Antibody mutations against an ArsR-type helix-turn-helix protein

A tryptophan on a strand stood out at this site on the target, an HTH ArsR-type domain-containing protein. The rest of the site was mostly helices and loops, with several cysteines. The binder was an antibody Fv. All structures and binding effects here were computed, and however plausible, none was measured.

Target sequence: MNYESYAVKLKTITDPKRMKIIDLLSCGEMCACDILVHFDFTQPTLSHHMKILENAGFVEVMKKGKWHHYSLNQDELKVFMTEFNQLFFNSDNCICQKNNV

Starting heavy and light chains: VH: QVQLQESGGGLVNLGGSMTLSCVASGFTDDDRAMSWVRQTPEKTLELVAAINSHGSATYYPDTLKGRVTISRDNAKKTLYLQMSSLNFEDTALYYCARHMDGGMVMEYWGQGTTVTVSS VL: DIELTQSPPSLPVSLGDQVSISCRSSQSLDDDEGNSFLHWYLQKPGQSPKLVIYKADDRDSGVPDRFSGSGSGTDFTLKISRVAAEDLGLYFCSQSYTAQITFGSGTKLEIK

Modelled complex:
Amino acid sequence: MNYESYAVKLKTITDPKRMKIIDLLSCGEMCACDILVHFDFTQPTLSHHMKILENAGFVEVMKKGKWHHYSLNQDELKVFMTEFNQLFFNSDNCICQKNNV
Amino acid sequence: QVQLQESGGGLVNLGGSMTLSCVASGFTDDDRAMSWVRQTPEKTLELVAAINSHGSATYYPDTLKGRVTISRDNAKKTLYLQMSSLNFEDTALYYCARHMDGGMVMEYWGQGTTVTVSS
Amino acid sequence: DIELTQSPPSLPVSLGDQVSISCRSSQSLDDDEGNSFLHWYLQKPGQSPKLVIYKADDRDSGVPDRFSGSGSGTDFTLKISRVAAEDLGLYFCSQSYTAQITFGSGTKLEIK
């Protein structure tokens, strides 16, 4: 596990607005119009959050005609959750693995 | 082609309540985000409410919040607007509008239904 | 609220004229990707509004190419290169920069 890169992913989802966006997208693909009604922020503010989520690997962005649509990246989420589990639970990959003496 | 038909307008007493309906015809289209927009006697256009394509989220201007409710029944292709505590400022022509796929842009508008608030 | 100021409020024309309608926003309507969330509607006499231009310069389907939109930031223009009788009516600009959609006060395009 790369702790620096993983910590960036964790920080991404600690923001309450981005956490709510992830929760909304768990219901399926949405456009900016579907997401904006849940918040009082502007189009650039939404785009800012979505870019952060995309860069962290949580969200995929698609263009349908002239408009952006968003969905969760299920493959990346599986990886993220696997690494989260390894952090808290005993596994063969834990940091406590012995070095050769 | 999407066609929108509003109904339920008419004369209503000050402080009264009413429900407007909008039926969308054109069953080949996916459900879209929709809005109610009103046009005052001065011809000013005002957003009344918006709802996303699934009906899971709604938006109301602060001045109307608490006395207006937008809802939808996608099986019936029908949009609703419930209004209460009506005052003279609510006298207007009420349009339902269907948004573009993916945009907050009102691509299709109905013909409108008139609400007149009287004493 | 984002205020939209249209000018002129009334624009008398002859058929075939080239005209411009202005819309000014109280704040920028642009995102970081070059989109402007400013739209134009036409309400012909006795009819409901119809979309003409969205995102400042994109024509809606079926809108003639004599209609063009331009501008960014706070200043936007709708141009009609050769006014036809079917272009007469009340023009509104509108913004969707936030969920609080607002409209301009309108510009009436009418025969001299």

Numbering runs sequentially along each chain, not by an antibody scheme. At the start, heavy-chain CDR-H2 lay against target D34, V37 and H38, and CDR-H3 against target C33, L36 and W67. The light chain met target T42, Q43, P44, K66 and W67.

Trial 1 made heavy-chain S56N in CDR-H2, and the variant was predicted to gain affinity. Serine had grazed target H38, whereas asparagine lay lightly against L24, C27 and M30. Heavy-chain H54 also settled onto target M30, so the benefit may have come from the loop's seating. The mutation was kept.

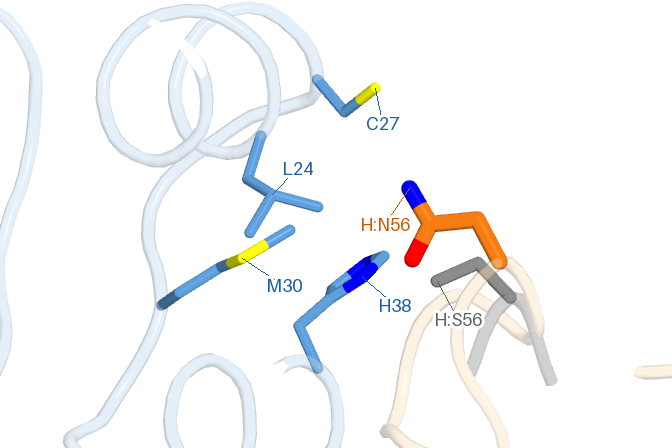
Heavy-chain S56N, with the old side chain gray, the new one orange, and target L24, C27, M30 and H38 blue. Each close-up shows one of several predicted models, with close polar atoms joined by dashes; only those that persist from model to model count as bonds in the text.

Trial 2 combined heavy-chain A57Q in CDR-H2 with light-chain Y54R in the framework. Judged against the running best, the modelled hold was far looser. The alanine had rested on target H38 and the tyrosine on K66 and W67, but the variant could not be placed reliably. Crowding by glutamine or repulsion between arginine and target K66 was conceivable, though neither could be singled out. Both were dropped.

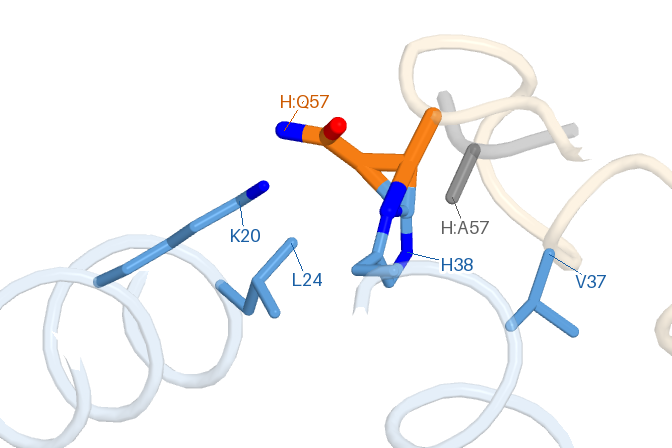
Heavy-chain A57Q beside target K20, L24, V37 and H38.

Trial 3 made heavy-chain Y59S in CDR-H2, which, put simply, was predicted to make the binder stick more tightly. Serine touched target V37 as tyrosine had, and light-chain A99 gained contact with target L36. Removing the ring may have let this helix sit closer to CDR-L3. The serine was carried forward.

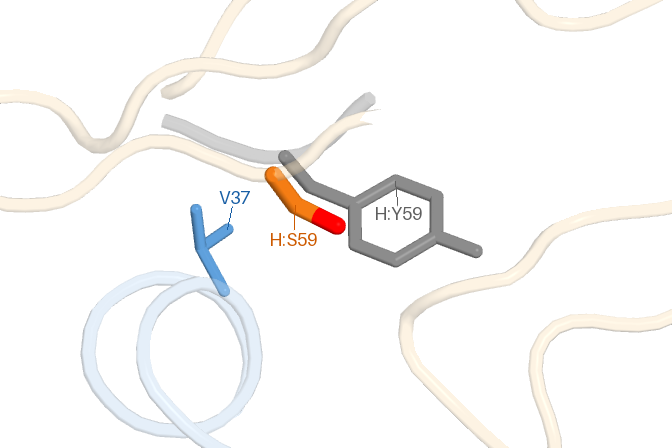
Heavy-chain Y59S beside target V37.

Trial 4 made heavy-chain A33L in CDR-H1, and the computed verdict was improved binding. Alanine had only brushed target D34, while leucine reached C33 and V37, plausibly filling a hydrophobic gap. Heavy-chain N52 and N56 gained hydrogen bonds to target H38, although heavy-chain H54 left target C27 and M30, and heavy-chain S59 left V37. This became the running best.

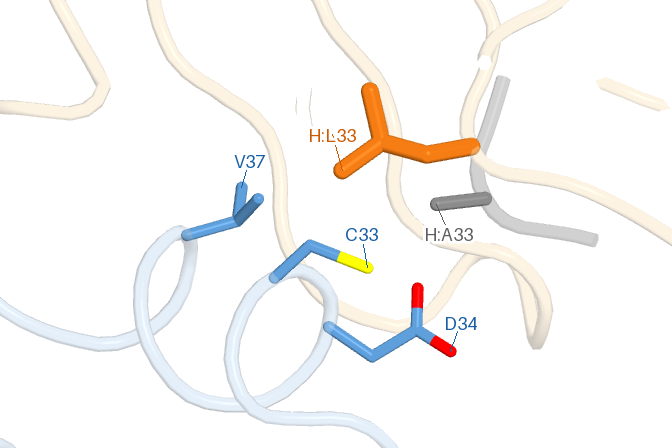
Heavy-chain A33L beside target C33, D34 and V37.

Trial 5 introduced heavy-chain G102M/M104F in CDR-H3, and the predicted consequence was greatly weakened binding. Methionine pressed on target W67, which glycine had only skimmed, and phenylalanine added V37 to the old contacts with C33 and L36. However, heavy-chain M100 lost target W67, and the hydrogen bonds to target H38 disappeared. The added bulk may have shifted the interface, but neither mutation could be blamed alone. The pair was discarded.

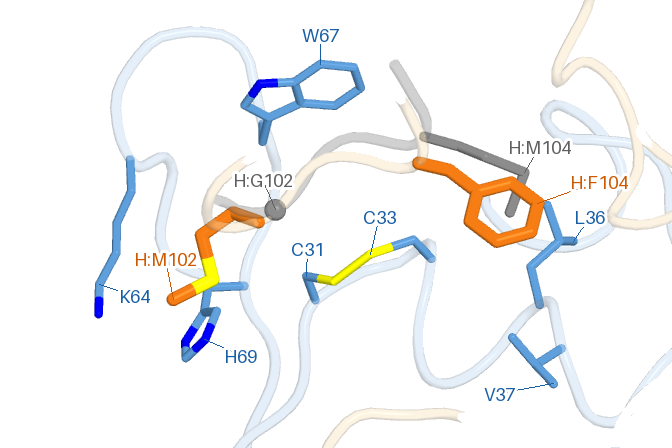
Heavy-chain G102M/M104F near target C33, L36, V37 and W67.

Trial 6 made heavy-chain L33N, and the variant was expected to lose much of its affinity. Asparagine formed a hydrogen bond to the backbone of target C33 but gave up leucine's packing against C33 and V37. Together with the alanine result, this suggested a need for nonpolar bulk. Leucine stayed.

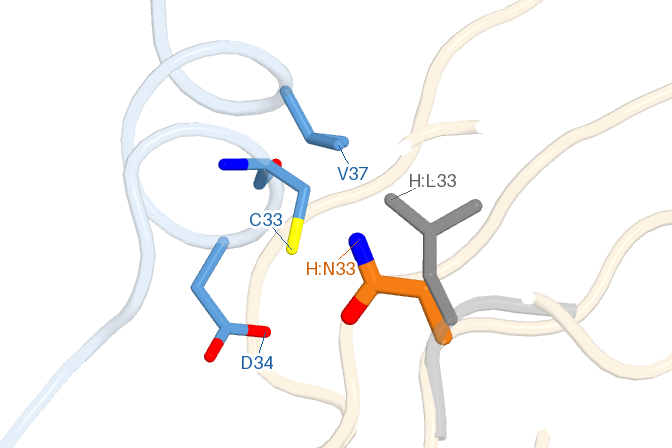
Heavy-chain L33N beside target C33, D34 and V37.

Trial 7 paired heavy-chain N52K/T58Q in CDR-H2, and the modelled hold was far looser than that of the running best. Lysine kept a hydrogen bond to target H38 but lost asparagine's bond to the D34 backbone and its contact with V37. Heavy-chain L33 came off target C33 and V37, and heavy-chain S53 lost a bond to D34. Heavy-chain position 58 grazed target V37 either way, making lysine the likelier cause, without proof. Neither was kept.

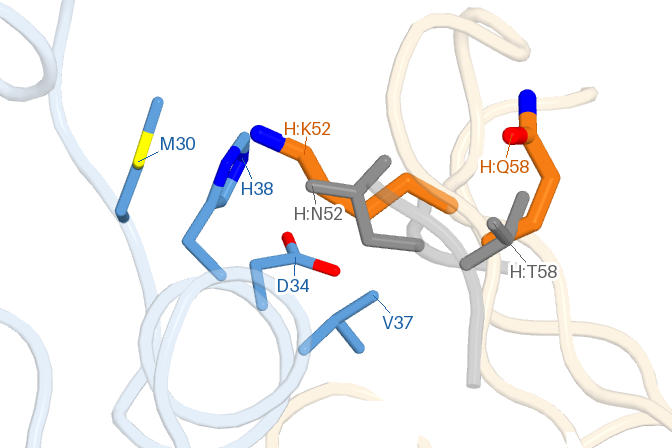
Heavy-chain N52K/T58Q near target M30, D34, V37 and H38.

Trial 8 combined heavy-chain H54F/G103I, in CDR-H2 and CDR-H3, and the binder was predicted to stick more tightly. Histidine had held no stable contact, whereas phenylalanine covered target C27, G28 and M30. Isoleucine lay against target W67, which glycine had hardly reached. Heavy-chain N56 settled on target L24 and C27 and bonded to the L24 backbone, while the bonds to H38 and heavy-chain M100's contact with W67 were lost. Both new side chains suited nonpolar surfaces, but their shares of the gain were unresolved. Both were carried forward.

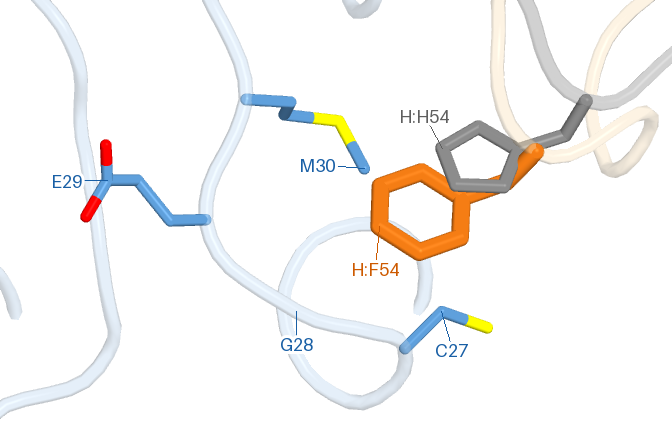
Heavy-chain H54F beside target C27, G28, E29 and M30.

Trial 9 made light-chain Y97T in CDR-L3, and the computed verdict was sharply worsened binding. The backbone-to-backbone hydrogen bond with target Q43 survived, but the ring's contacts with T42, Q43 and P44 did not. Light-chain A99 also ceded target L36 to heavy-chain M104. Threonine was probably too small to cover this surface, and tyrosine remained.

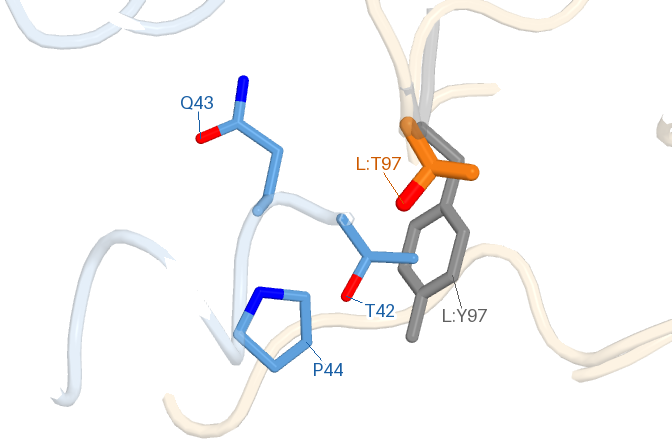
Light-chain Y97T beside target T42, Q43 and P44.

Trial 10 made heavy-chain A57R, with greatly weakened binding as the predicted consequence. Alanine had fitted against target V37 and H38. Arginine left V37, reached L24 and hydrogen-bonded to H38, while heavy-chain N52 and N56 lost their bonds to the backbone of target D34 and L24. The long side chain seemed to unseat its own loop, and it was rejected.

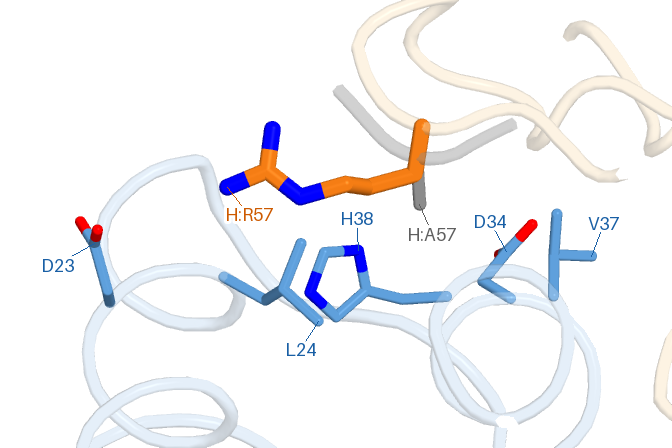
Heavy-chain A57R near target L24, D34, V37 and H38.

Trial 11 made light-chain D31Q in CDR-L1, and the variant was expected to keep roughly the affinity of the running best. Glutamine retained aspartate's contact with target P44, added Q43 and hydrogen-bonded to S47. The contacts did not explain the lack of a gain. Aspartate was retained.

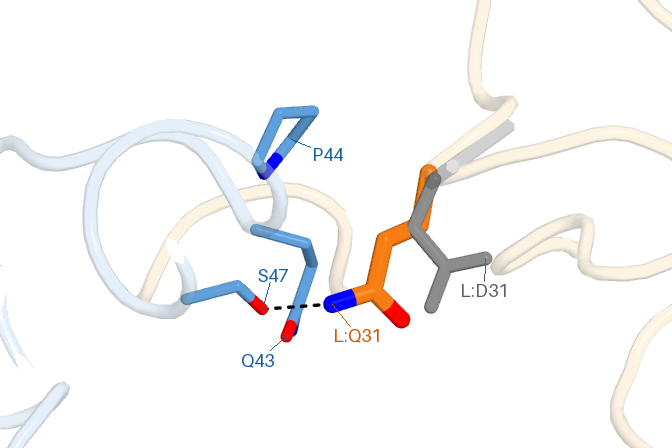
Light-chain D31Q beside target Q43, P44 and S47.

Trial 12 made heavy-chain N52R, and against the running best the modelled hold was much looser. Arginine still touched target D34, but the backbone hydrogen bond and the V37 contact vanished. Heavy-chain F54 lost target C27, and heavy-chain N56 lost L24. As with lysine, a long cation seemed a poor substitute for a compact amide, even beside an aspartate. Asparagine stayed.

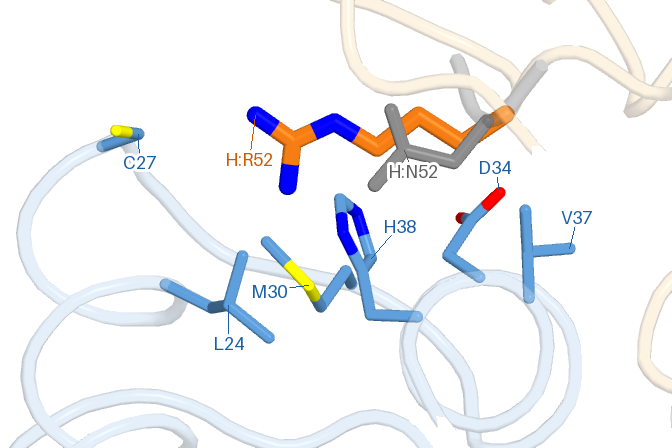
Heavy-chain N52R near target L24, C27, D34 and V37.

Trial 13 made light-chain A99E in CDR-L3, which was predicted to make the binder stick far less tightly. Alanine had nestled against target L36 and V37. Glutamate gave up both and brought its negative charge near target D40, a likely repulsion. Heavy-chain F54 also moved from target C27 and G28 to D34. The mutation was dropped.

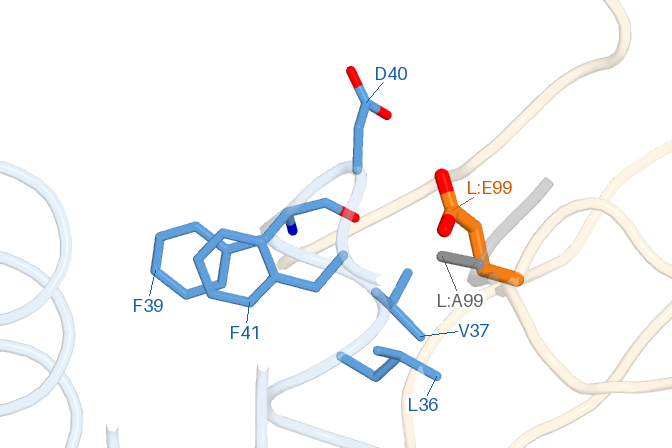
Light-chain A99E near target L36, V37 and D40.

Trial 14 made light-chain D58V in CDR-L2, and the computed verdict was essentially steady binding. The aspartate had formed a salt bridge with target K66 in the starting design but by now only grazed it. Valine made no lasting contact, so apparently little was at stake. The running best was unchanged.

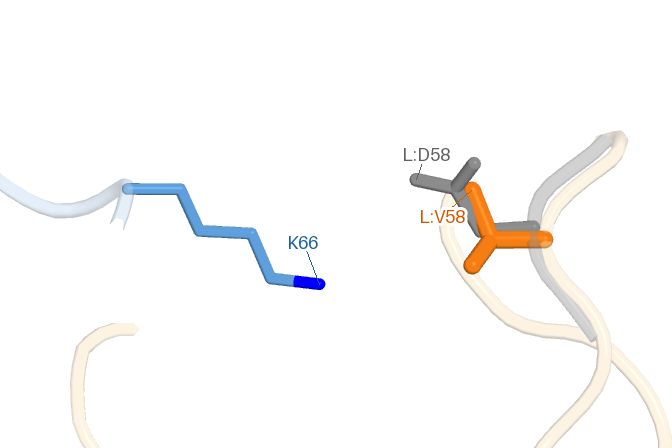
Light-chain D58V beside target K66.

Trial 15 made heavy-chain F54G, and the predicted consequence was weakened binding. Glycine lost the ring's contacts with target C27, G28 and M30, and heavy-chain N56 let go of L24 and C27. This supported a contribution from phenylalanine itself, although glycine's flexibility may also have mattered. Phenylalanine was retained.

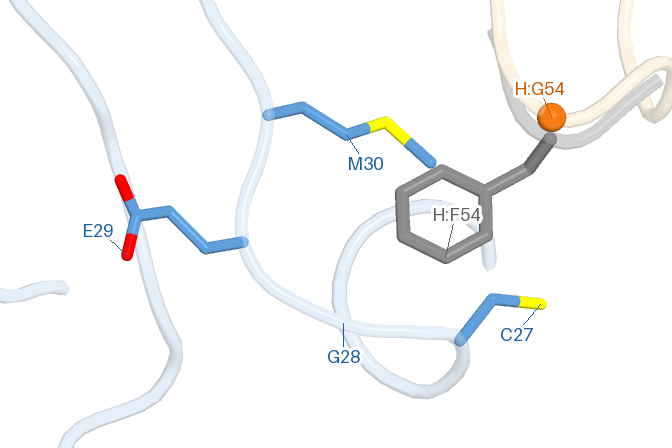
Heavy-chain F54G beside target C27, G28, E29 and M30.

Trial 16 combined heavy-chain S59Y with light-chain A99V, and the variant was predicted to lose a great deal of affinity. The restored tyrosine only skimmed target V37, where serine had sat snugly, and valine kept alanine's contact with V37 but lost L36. Heavy-chain F54 again left target C27 and G28. Crowding near target V37 would fit trial 3, though the two effects were not separated. Neither was kept.

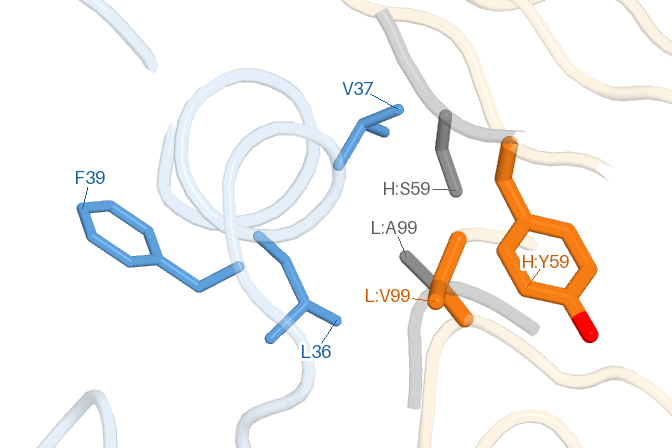
Heavy-chain S59Y and light-chain A99V near target L36, V37 and F39.

The overall best was the trial 8 design, carrying heavy-chain A33L/H54F/S56N/Y59S/G103I and the original light chain. It was predicted to bind far better than the start, with a confidently modelled interface.

Final heavy and light chains: VH: QVQLQESGGGLVNLGGSMTLSCVASGFTDDDRLMSWVRQTPEKTLELVAAINSFGNATSYPDTLKGRVTISRDNAKKTLYLQMSSLNFEDTALYYCARHMDGIMVMEYWGQGTTVTVSS VL: DIELTQSPPSLPVSLGDQVSISCRSSQSLDDDEGNSFLHWYLQKPGQSPKLVIYKADDRDSGVPDRFSGSGSGTDFTLKISRVAAEDLGLYFCSQSYTAQITFGSGTKLEIK

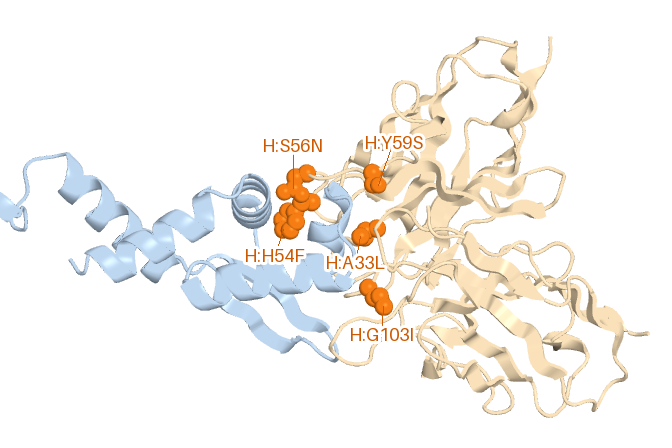
The final complex, with the target pale blue, the binder pale orange and the side chains that differ from the start as orange spheres.

The predictions favored a close fit around target V37: leucine at heavy-chain 33, reaching target C33 as well, and small residues at heavy-chain 57 and 59 and light-chain 99. They favored asparagines at heavy-chain 52 and 56, bonded to the backbone of target D34 and L24. Aromatic rings suited two flanking patches, with heavy-chain F54 over target C27, G28 and M30, and light-chain Y97 over target T42, Q43 and P44. Heavy-chain I103 gave target W67 a nonpolar partner, though its own benefit was never isolated. Light-chain 31 and 58 tolerated the substitutions tried.

The predictions disfavored long cations at heavy-chain 52 and 57, an acid near target D40, removal of either ring, and joint enlargement of heavy-chain 102 and 104. A new hydrogen bond did not make up for lost packing or for disturbing the backbone bonds of CDR-H2.